Recognition of a serine hydrolase by a designed minibinder

The target is a serine hydrolase, or possibly one domain of it, and the binder is a miniprotein of 92 residues. All structures and binding changes described here come from a computational model that predicts and assesses interfaces; none is measured.

Target sequence: MKQTIAMKQAAFEELMREHGFQYLGATTYDGSFIYQRTWHRTGEVAFYGPMESTYKIMAHISYGVPIIQLFEDGRALGTRDYSSPKRAINAIREILRCAGYEL

Starting design: MSLRERKSEMFGSVFFDVEVNGEIVTGEVVVFEEDGNWHVQYYILKGELILKRDPYKLKTKEEAIETAREILKKFNAEEKLEEVLKVVEKQQ

A model of the two together, with the target as the first chain:
């Protein structure tokens, strides 16, 4: 059974709140809600000392399609469309966990 | 391999430069398999702003590689095809 655009948007917004994302505002082009979560992680370096990194996820849903962007120290690591809000969160959680971080 | 390169491979993204009205912005192409289908998505980005995105759903790996090649050619970035091939092979 397929969700409507409104149902997908509501599910997406609930998942964002559940996973600690902060609402930033709406886009000007379609009014979609923009969410962000940022975290800091000391990374391991091969030669010397830990390296501190700042990670940010930005998320919104456009015409029923969740879109997730991941950044490391302001640089884009990846952007992906997802088929559902649930898939978006699960995929990003797994990617971040494999990179040594938790959502 | 650097930590950043390893993390980029985990996301399956390949980045290239795009010129828009005399300004260099970022192109991104993503290729992955999900539920027996191959997906190709590309984005034109200015910082955190998505200027354009187009998704493609394809049946085969070969169709996905060809679609990615056409995207890269459109943006004069065909030299990045080797990176796409590496990403695709790591998903098999």
């Amino acid at each position: 059974m397929k969700q409507t655009i409104a149902m997908k948007q509501a599910a997406f917004e609930e998942l964002m709140r559940e996973h600690g994302f902060q609402y930033l505002g709406a886009t000007t082009y379609d009014g979609s809600f923009i969410y962000q979560r940022t975290w800091h992680r000391t990374g391991e370096v091969a030669f010397y000392g830990p390296m501190e990194s700042t990670y940010k996820i930005m998320a919104h849903i456009s015409y029923g399609v969740p879109i997730i962007q991941l950044f490391e120290d302001g640089r884009a690591l990846g952007t992906r469309d997802y088929s559902s809000p649930k898939r978006a969160i699960n995929a990003i959680r797994e990617i971040l966990r494999c990179a040594g971080y938790e959502l | 391999m650097s930590l950043r390169e390893r993390k980029s491979e985990m996301f399956g993204s390949v980045f290239f430069d795009v010129e828009v009205n005399g300004e260099i912005v970022t192109g991104e192409v993503v290729v992955f398999e999900e539920d027996g289908n191959w997906h190709v998505q590309y984005y034109i980005l200015k910082g955190e702003l998505i200027l354009k995105r187009d998704p493609y759903k394809l049946k085969t790996k070969e169709e996905a590689i060809e679609t990615a090649r056409e995207i890269l050619k459109k943006f004069n970035a065909e030299e990045k095809l080797e990176e796409v091939l590496k990403v695709v092979e790591k998903q098999q």

The starting design meets the target with its first helix and a sheet. On the helix, R4 and K7 form salt bridges with target E72, while M10 lies against target C98 and F11 against target L70 and I95. From the sheet, E28, Q41, Y43 and R53 make polar contacts along the target strand bearing T79 and D81. Binder E34 and D35 pair with target R87, and binder E48 with target K56. Each design below is made from the best one so far, called the parent, and is compared with it.

1. With F to D at position 11 and L to E at position 45, the predicted affinity of the binder for the target falls steeply. In the parent, F11 rests on the hydrophobic target residues L70 and I95, while L45, in the third strand, only grazes target Q69 and T79. The variant cannot be placed reliably on the target, so its contacts are unknown. The cost of burying a carboxylate among nonpolar groups is a likely cause, although the two mutations are not separated. Neither is kept.

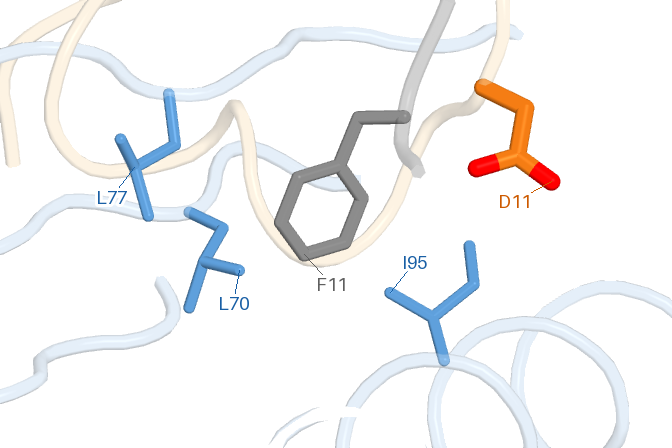
F to D at position 11, overlaid on the parent's pose, with the old side chain in gray, the new one in orange and target L70, L77 and I95 in blue. The close-ups each come from a single predicted structure, whose polar contacts are dashed; only those that persist from model to model count as bonds in the text.

2. Mutating K to L at position 7 pushes predicted binding sharply upward. The lysine, on the first helix, lies against target Y55, hydrogen bonds to it and pairs with target E72. Leucine gives up the polar bonds and settles among target Y55, L70, I95 and C98. Nearby, binder L3 gains contact with target R41 and C98, and binder R4 with target L77. Covering this largely nonpolar patch appears to be worth much more than the salt bridge. This design becomes the parent.

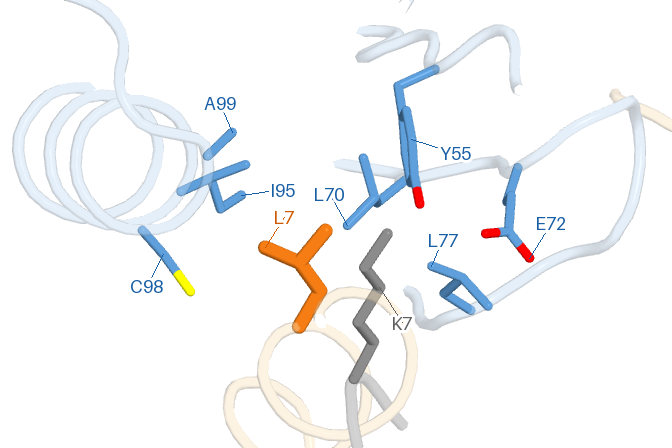
K to L at position 7, with target Y55, L70, E72, L77, I95, C98 and A99.

3. Introduced together, F to W at position 11 and E to G at position 34 give a lower computed affinity. The larger ring keeps target L70, G78 and I95 and reaches I68, but no longer lies against T79 and R80. Glycine removes the second strand's salt bridge from position 34 to target R87, and is also a poor strand former. Either mutation could account for the loss, and the parent stands.

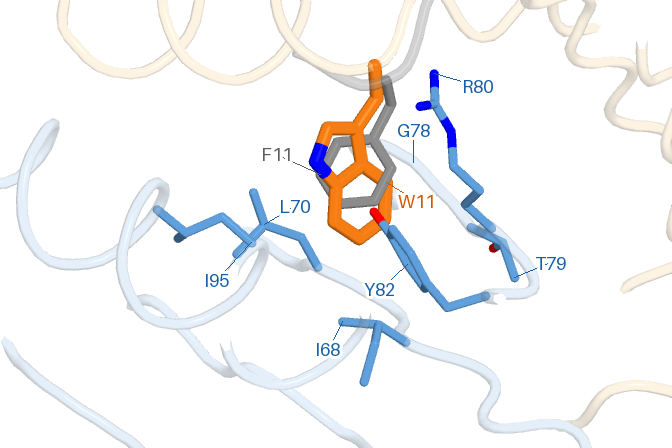
F to W at position 11, with target I68, L70, G78, T79, R80, Y82 and I95.

4. The variant with P to Q at position 55 is set against the parent, and its binding is predicted to be equivalent. Both residues, in the fourth strand, only brush target D81, which suggests that the position is peripheral. Binder R53 loses its packing against D81 at no evident cost. The mutation is not retained.

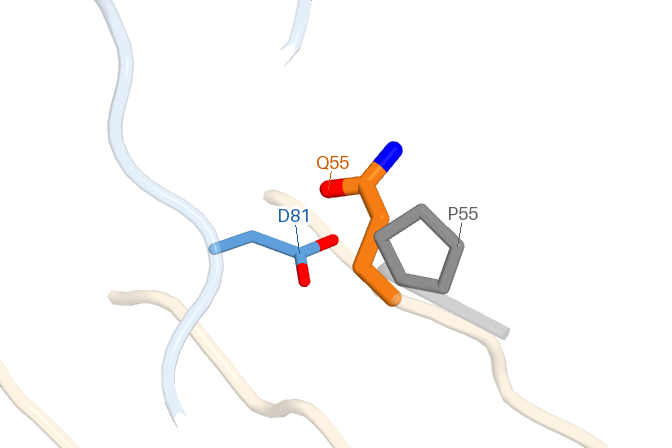
P to Q at position 55, with target D81.

5. S to G at position 8, applied to the parent, yields a binder of about the same expected strength. Serine and glycine alike sit at the fringe of target L77, so the hydroxyl on this turn of the first helix seems to contribute little. Serine stays.

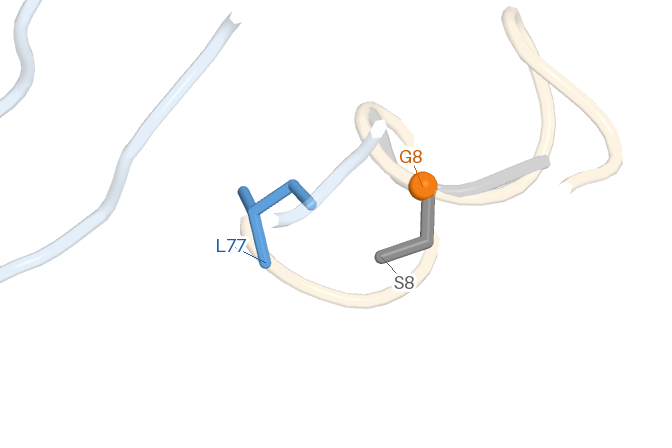
S to G at position 8, with target L77.

6. With Y to L at position 42 and L to E at position 49, modelled affinity rises. Position 42, in the third strand, has no lasting contact with the target before or after. L49, in the fourth strand, has none either, but glutamate there reaches T28 in a target loop and hydrogen bonds to it. Binder E34 also gains a hydrogen bond to target S83. The added polar contacts are a plausible explanation, though an indirect effect of L42 cannot be excluded. Both mutations pass into the new parent.

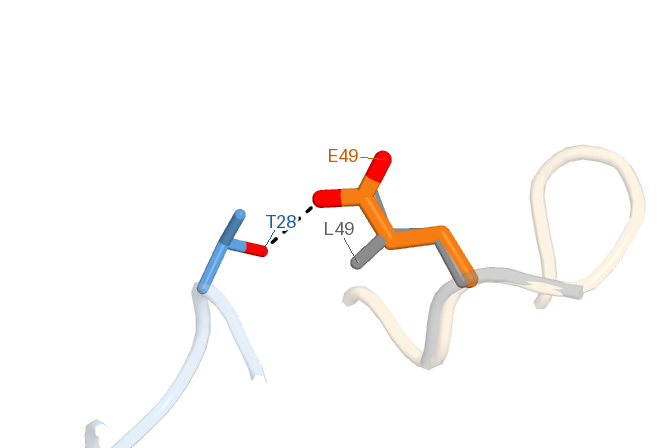
L to E at position 49, with target T28.

7. Mutating Y to W at position 43 pushes predicted binding downward. From the third strand, tyrosine lies over target T79 and R80 and hydrogen bonds to both the backbone and the side chain of D81. Tryptophan spreads onto target I67 and D81 and bonds to the T79 backbone instead. Binder Q41 loses its packing on target D81, and binder R53 its packing on target Y29 and I67. The indole apparently cannot stand in for the hydroxyl and may crowd its neighbours. Tyrosine is kept.

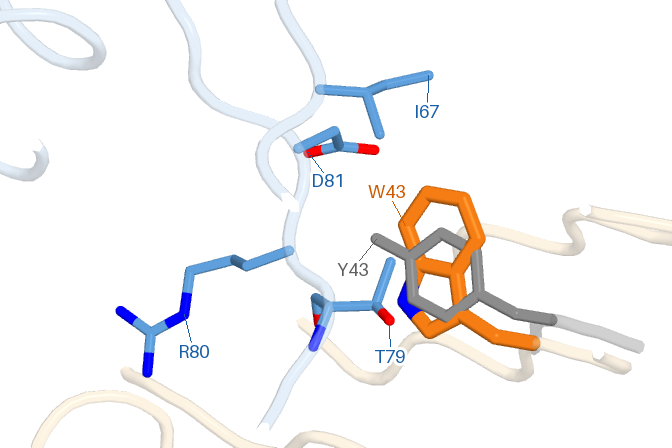
Y to W at position 43, with target I67, T79, R80 and D81.

8. Introduced into a loop of the binder, E to D at position 48 leaves the computed affinity essentially conserved. The shorter acid preserves the salt bridge to target K56, the packing against target M58 and F71, and the backbone hydrogen bond to target Q69, so side-chain length seems to have some latitude here. Elsewhere, binder L7 and M10 lose contact with target C98, while the M10 backbone gains a hydrogen bond to target R80. The parent is unchanged.

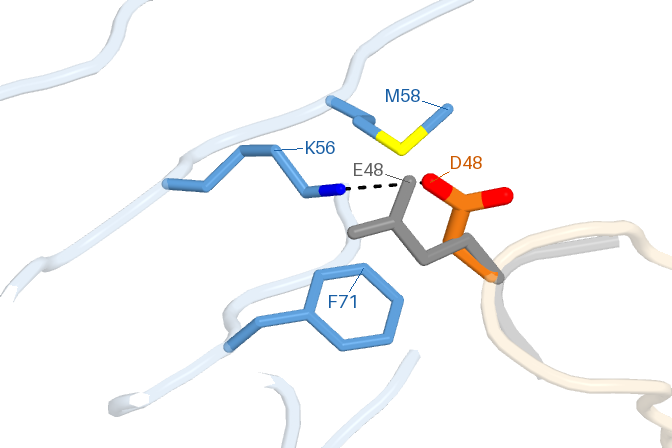
E to D at position 48, with target K56, M58 and F71.

9. The variant with Y to F at position 43 and R to H at position 53 is compared with the parent, and its predicted binding is worse. Phenylalanine still covers target T79 and R80 but, lacking the hydroxyl, makes no hydrogen bond to D81. In the fourth strand, histidine replaces arginine's salt bridge to target D81 with a hydrogen bond and loses target Y29. Both mutations alter the polar network around D81, a likely source of the loss, but this design cannot apportion it. Both are set aside.

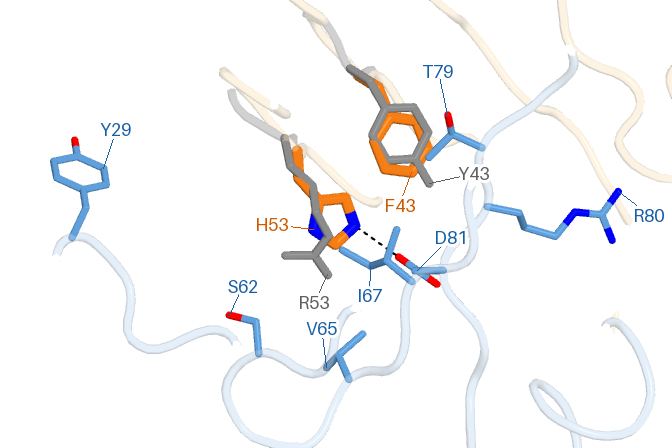
Y to F at position 43 and R to H at position 53, with target residues including Y29, I67, T79, R80 and D81.

10. S to A at position 8 yields a binder modelled as equivalent to the parent. Alanine generally suits a helix, but like serine and glycine it hardly reaches target L77. These small residues appear interchangeable here, and the parent keeps serine.

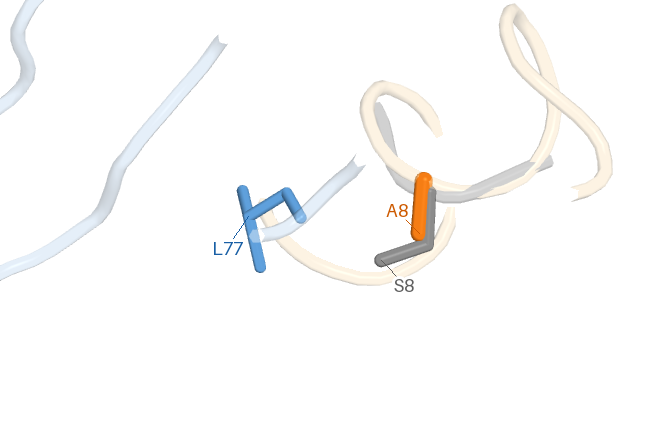
S to A at position 8, with target L77.

11. With L to Y at position 3 and D to Y at position 35, predicted affinity stays about where it was. Near the start of the first helix, L3 touches target R41, Y55, C98 and A99; tyrosine gives up C98 and adds a hydrogen bond to target W39. In the loop at position 35, a salt bridge to target R87 gives way to a hydrogen bond and packing with the same arginine. Gains and losses may cancel, and neither mutation goes forward.

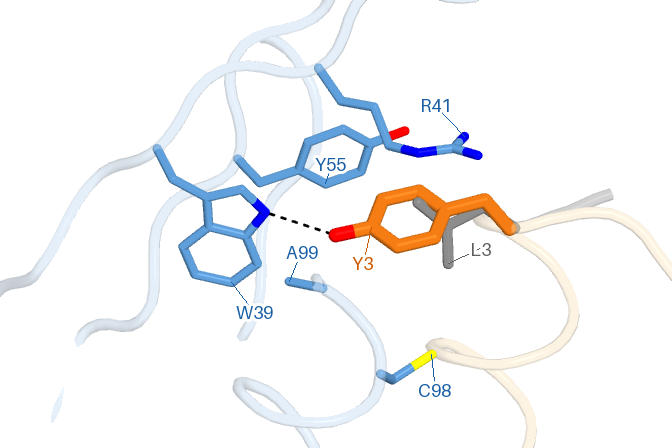
L to Y at position 3, with target W39, R41, Y55, C98 and A99.

12. Together, L to V at position 3 and R to H at position 53 move computed binding in neither direction. Valine retains target R41 and C98 but loses Y55 and A99. Histidine again hydrogen bonds to target D81, while binder Y43 loses its bond to the D81 side chain and keeps the one to its backbone. Since histidine is tolerated here, the missing tyrosine hydroxyl becomes the likelier cause in design 9, although histidine is never tested alone. The parent stands.

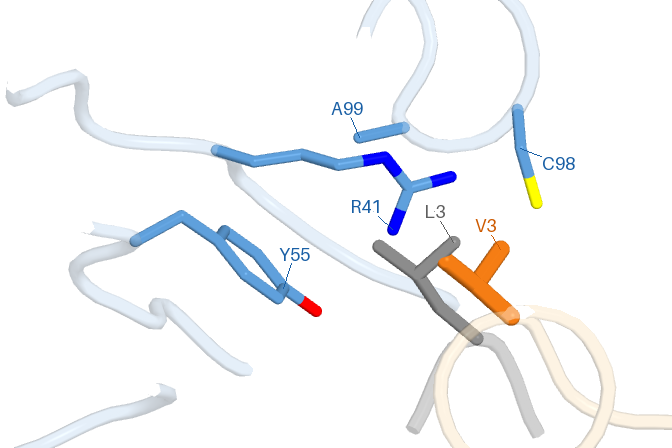
L to V at position 3, with target R41, Y55, C98 and A99.

13. Introduced as a pair, E to D at position 48 and P to S at position 55 give a predicted affinity much like the parent's. Aspartate once more reproduces the glutamate's contacts, including the salt bridge to target K56, and serine remains at the margin of target D81. Contacts along the first helix shift, with binder L7 exchanging target Y55 and C98 for A99, to no apparent net effect. The pair is not adopted.

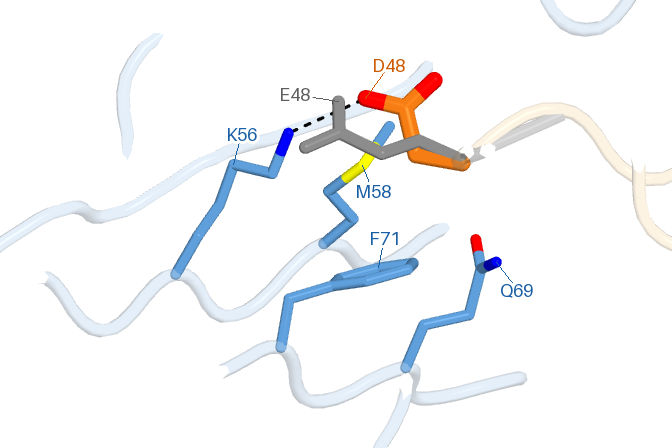
E to D at position 48, with target K56, M58, Q69 and F71.

14. The variant with S to A at position 8 and E to D at position 49 is weighed against the parent, and its modelled binding is equivalent. Alanine again only skims target L77. Aspartate hydrogen bonds to both the side chain and the backbone of target T28, so either acid seems able to engage this loop. The parent keeps S8 and E49.

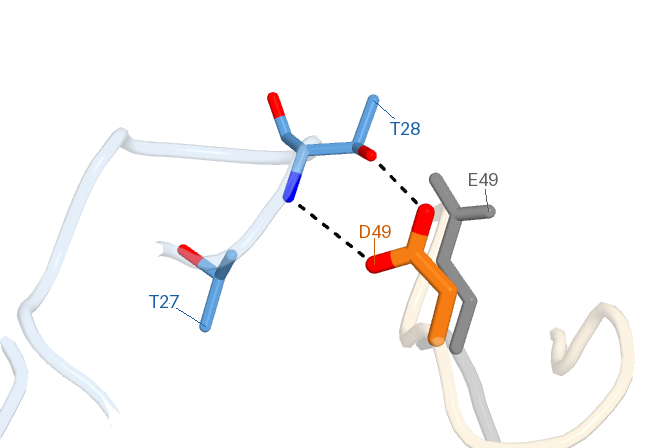
E to D at position 49, with target T27 and T28.

15. F to W at position 32 and R to G at position 53, applied together, yield a binder predicted to be much looser. Tryptophan, in the second strand, leans on target R80 as phenylalanine does. Glycine gives up all of arginine's contacts with target Y29, I67 and D81. Binder K52 takes up a salt bridge to D81, but binder Q41 loses its packing there, and binder E48 loses its backbone bond to target Q69. Removing the side chain at 53, and perhaps loosening its strand, is the more visible cause, though the tryptophan may contribute. Both are discarded.

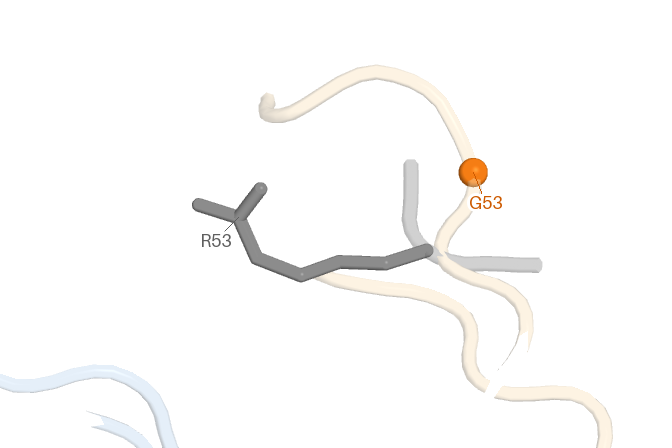
R to G at position 53, with the parent overlaid on the new pose and no target residue near enough to be drawn.

16. With F to D at position 32 and V to I at position 88, expected affinity rises. Aspartate stays against target R80 and adds a salt bridge that an aromatic ring cannot make. The backbone of binder M10 also gains a hydrogen bond to R80. Position 88, in the third helix, makes no stable contact with the target in either form. Charge pairing is the natural reading, but isoleucine could help through the binder's own fold. Both mutations enter the parent.

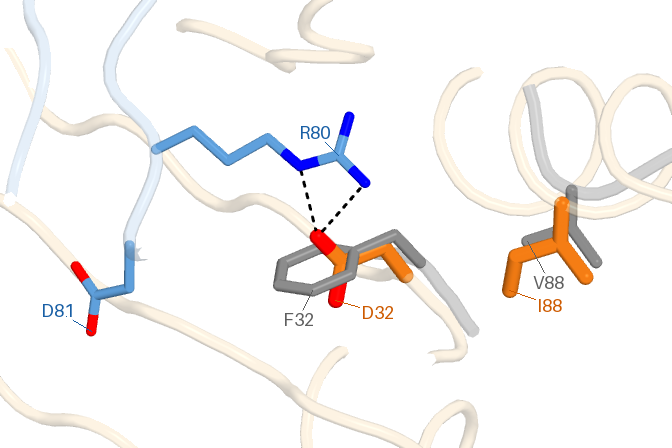
F to D at position 32 and V to I at position 88, with target R80 and D81.

17. L to S at position 7 and E to K at position 48 push predicted binding far downward. Leucine contacts target Y55, L70, L77, I95 and C98, whereas serine scarcely reaches L70 and L77; binder L3 and M10 also come away from target C98. Lysine at 48 still lies on target M58 and F71, but sets a positive charge beside target K56 in place of a salt bridge. Lost hydrophobic burial and charge repulsion probably both count, in unknown proportion. The parent is retained.

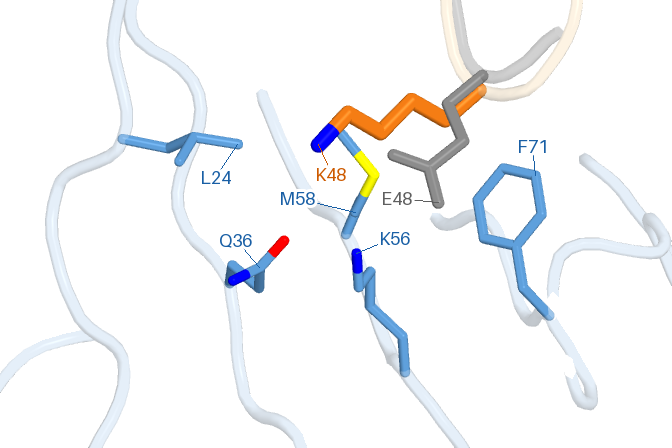
E to K at position 48, with target L24, Q36, K56, M58 and F71.

18. Introduced into the fourth strand, I to V at position 50 leaves computed affinity about the same. The smaller side chain keeps target Y29 and loses Q69, which suggests that the latter contact matters little. Isoleucine stays.

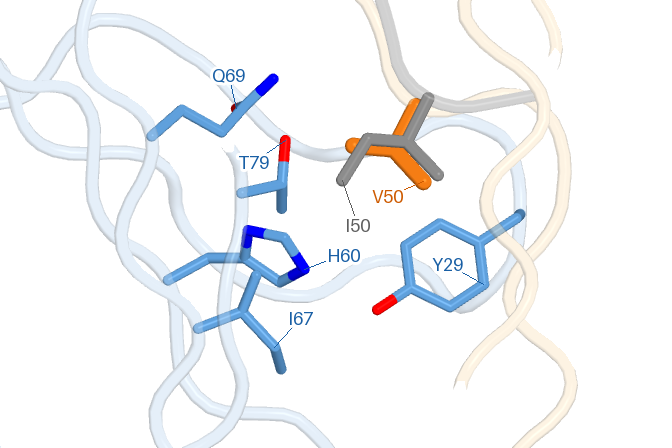
I to V at position 50, with target Y29, H60, I67, Q69 and T79.

The best design overall is design 16, which has a confidently modelled interface and is predicted to bind far better than the starting design. It carries K to L at position 7, F to D at position 32, Y to L at position 42, L to E at position 49 and V to I at position 88.

Final design: MSLRERLSEMFGSVFFDVEVNGEIVTGEVVVDEEDGNWHVQLYILKGEEILKRDPYKLKTKEEAIETAREILKKFNAEEKLEEVLKVIEKQQ

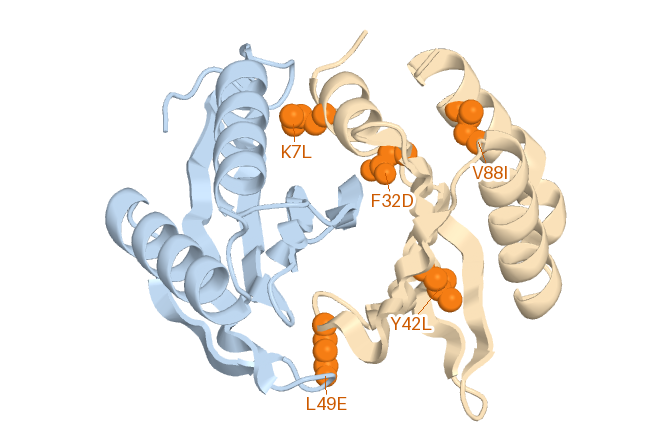
The final complex, with the target in pale blue, the binder in pale orange and the side chains that differ from the start as orange spheres.

Against this target, the predictions favor a helix that presents hydrophobic side chains to the patch formed by target Y55, L70, I95 and C98. Leucine at binder position 7 is the one gain traced to a single mutation, and it sits alongside M10 and F11. On the binder's sheet and loops, the predictions favor polar complementarity: acids at 32, 34 and 48 facing target R80, R87 and K56 respectively, an acid at 49 for target T28, and tyrosine at 43 with arginine at 53 around target D81. Much of this evidence comes from paired mutations. Either acid appears to serve at 48 or 49, histidine may do at 53, and positions 3, 8, 35, 50 and 55 tolerate the substitutions tried.

The features to avoid are those found in designs with weaker predicted binding: a charged or small polar residue at binder position 7 or 11, tryptophan at 11 or 43, loss of the hydroxyl at 43, glycine in place of the salt-bridging residue at 34 or 53, and a positive charge opposite target K56.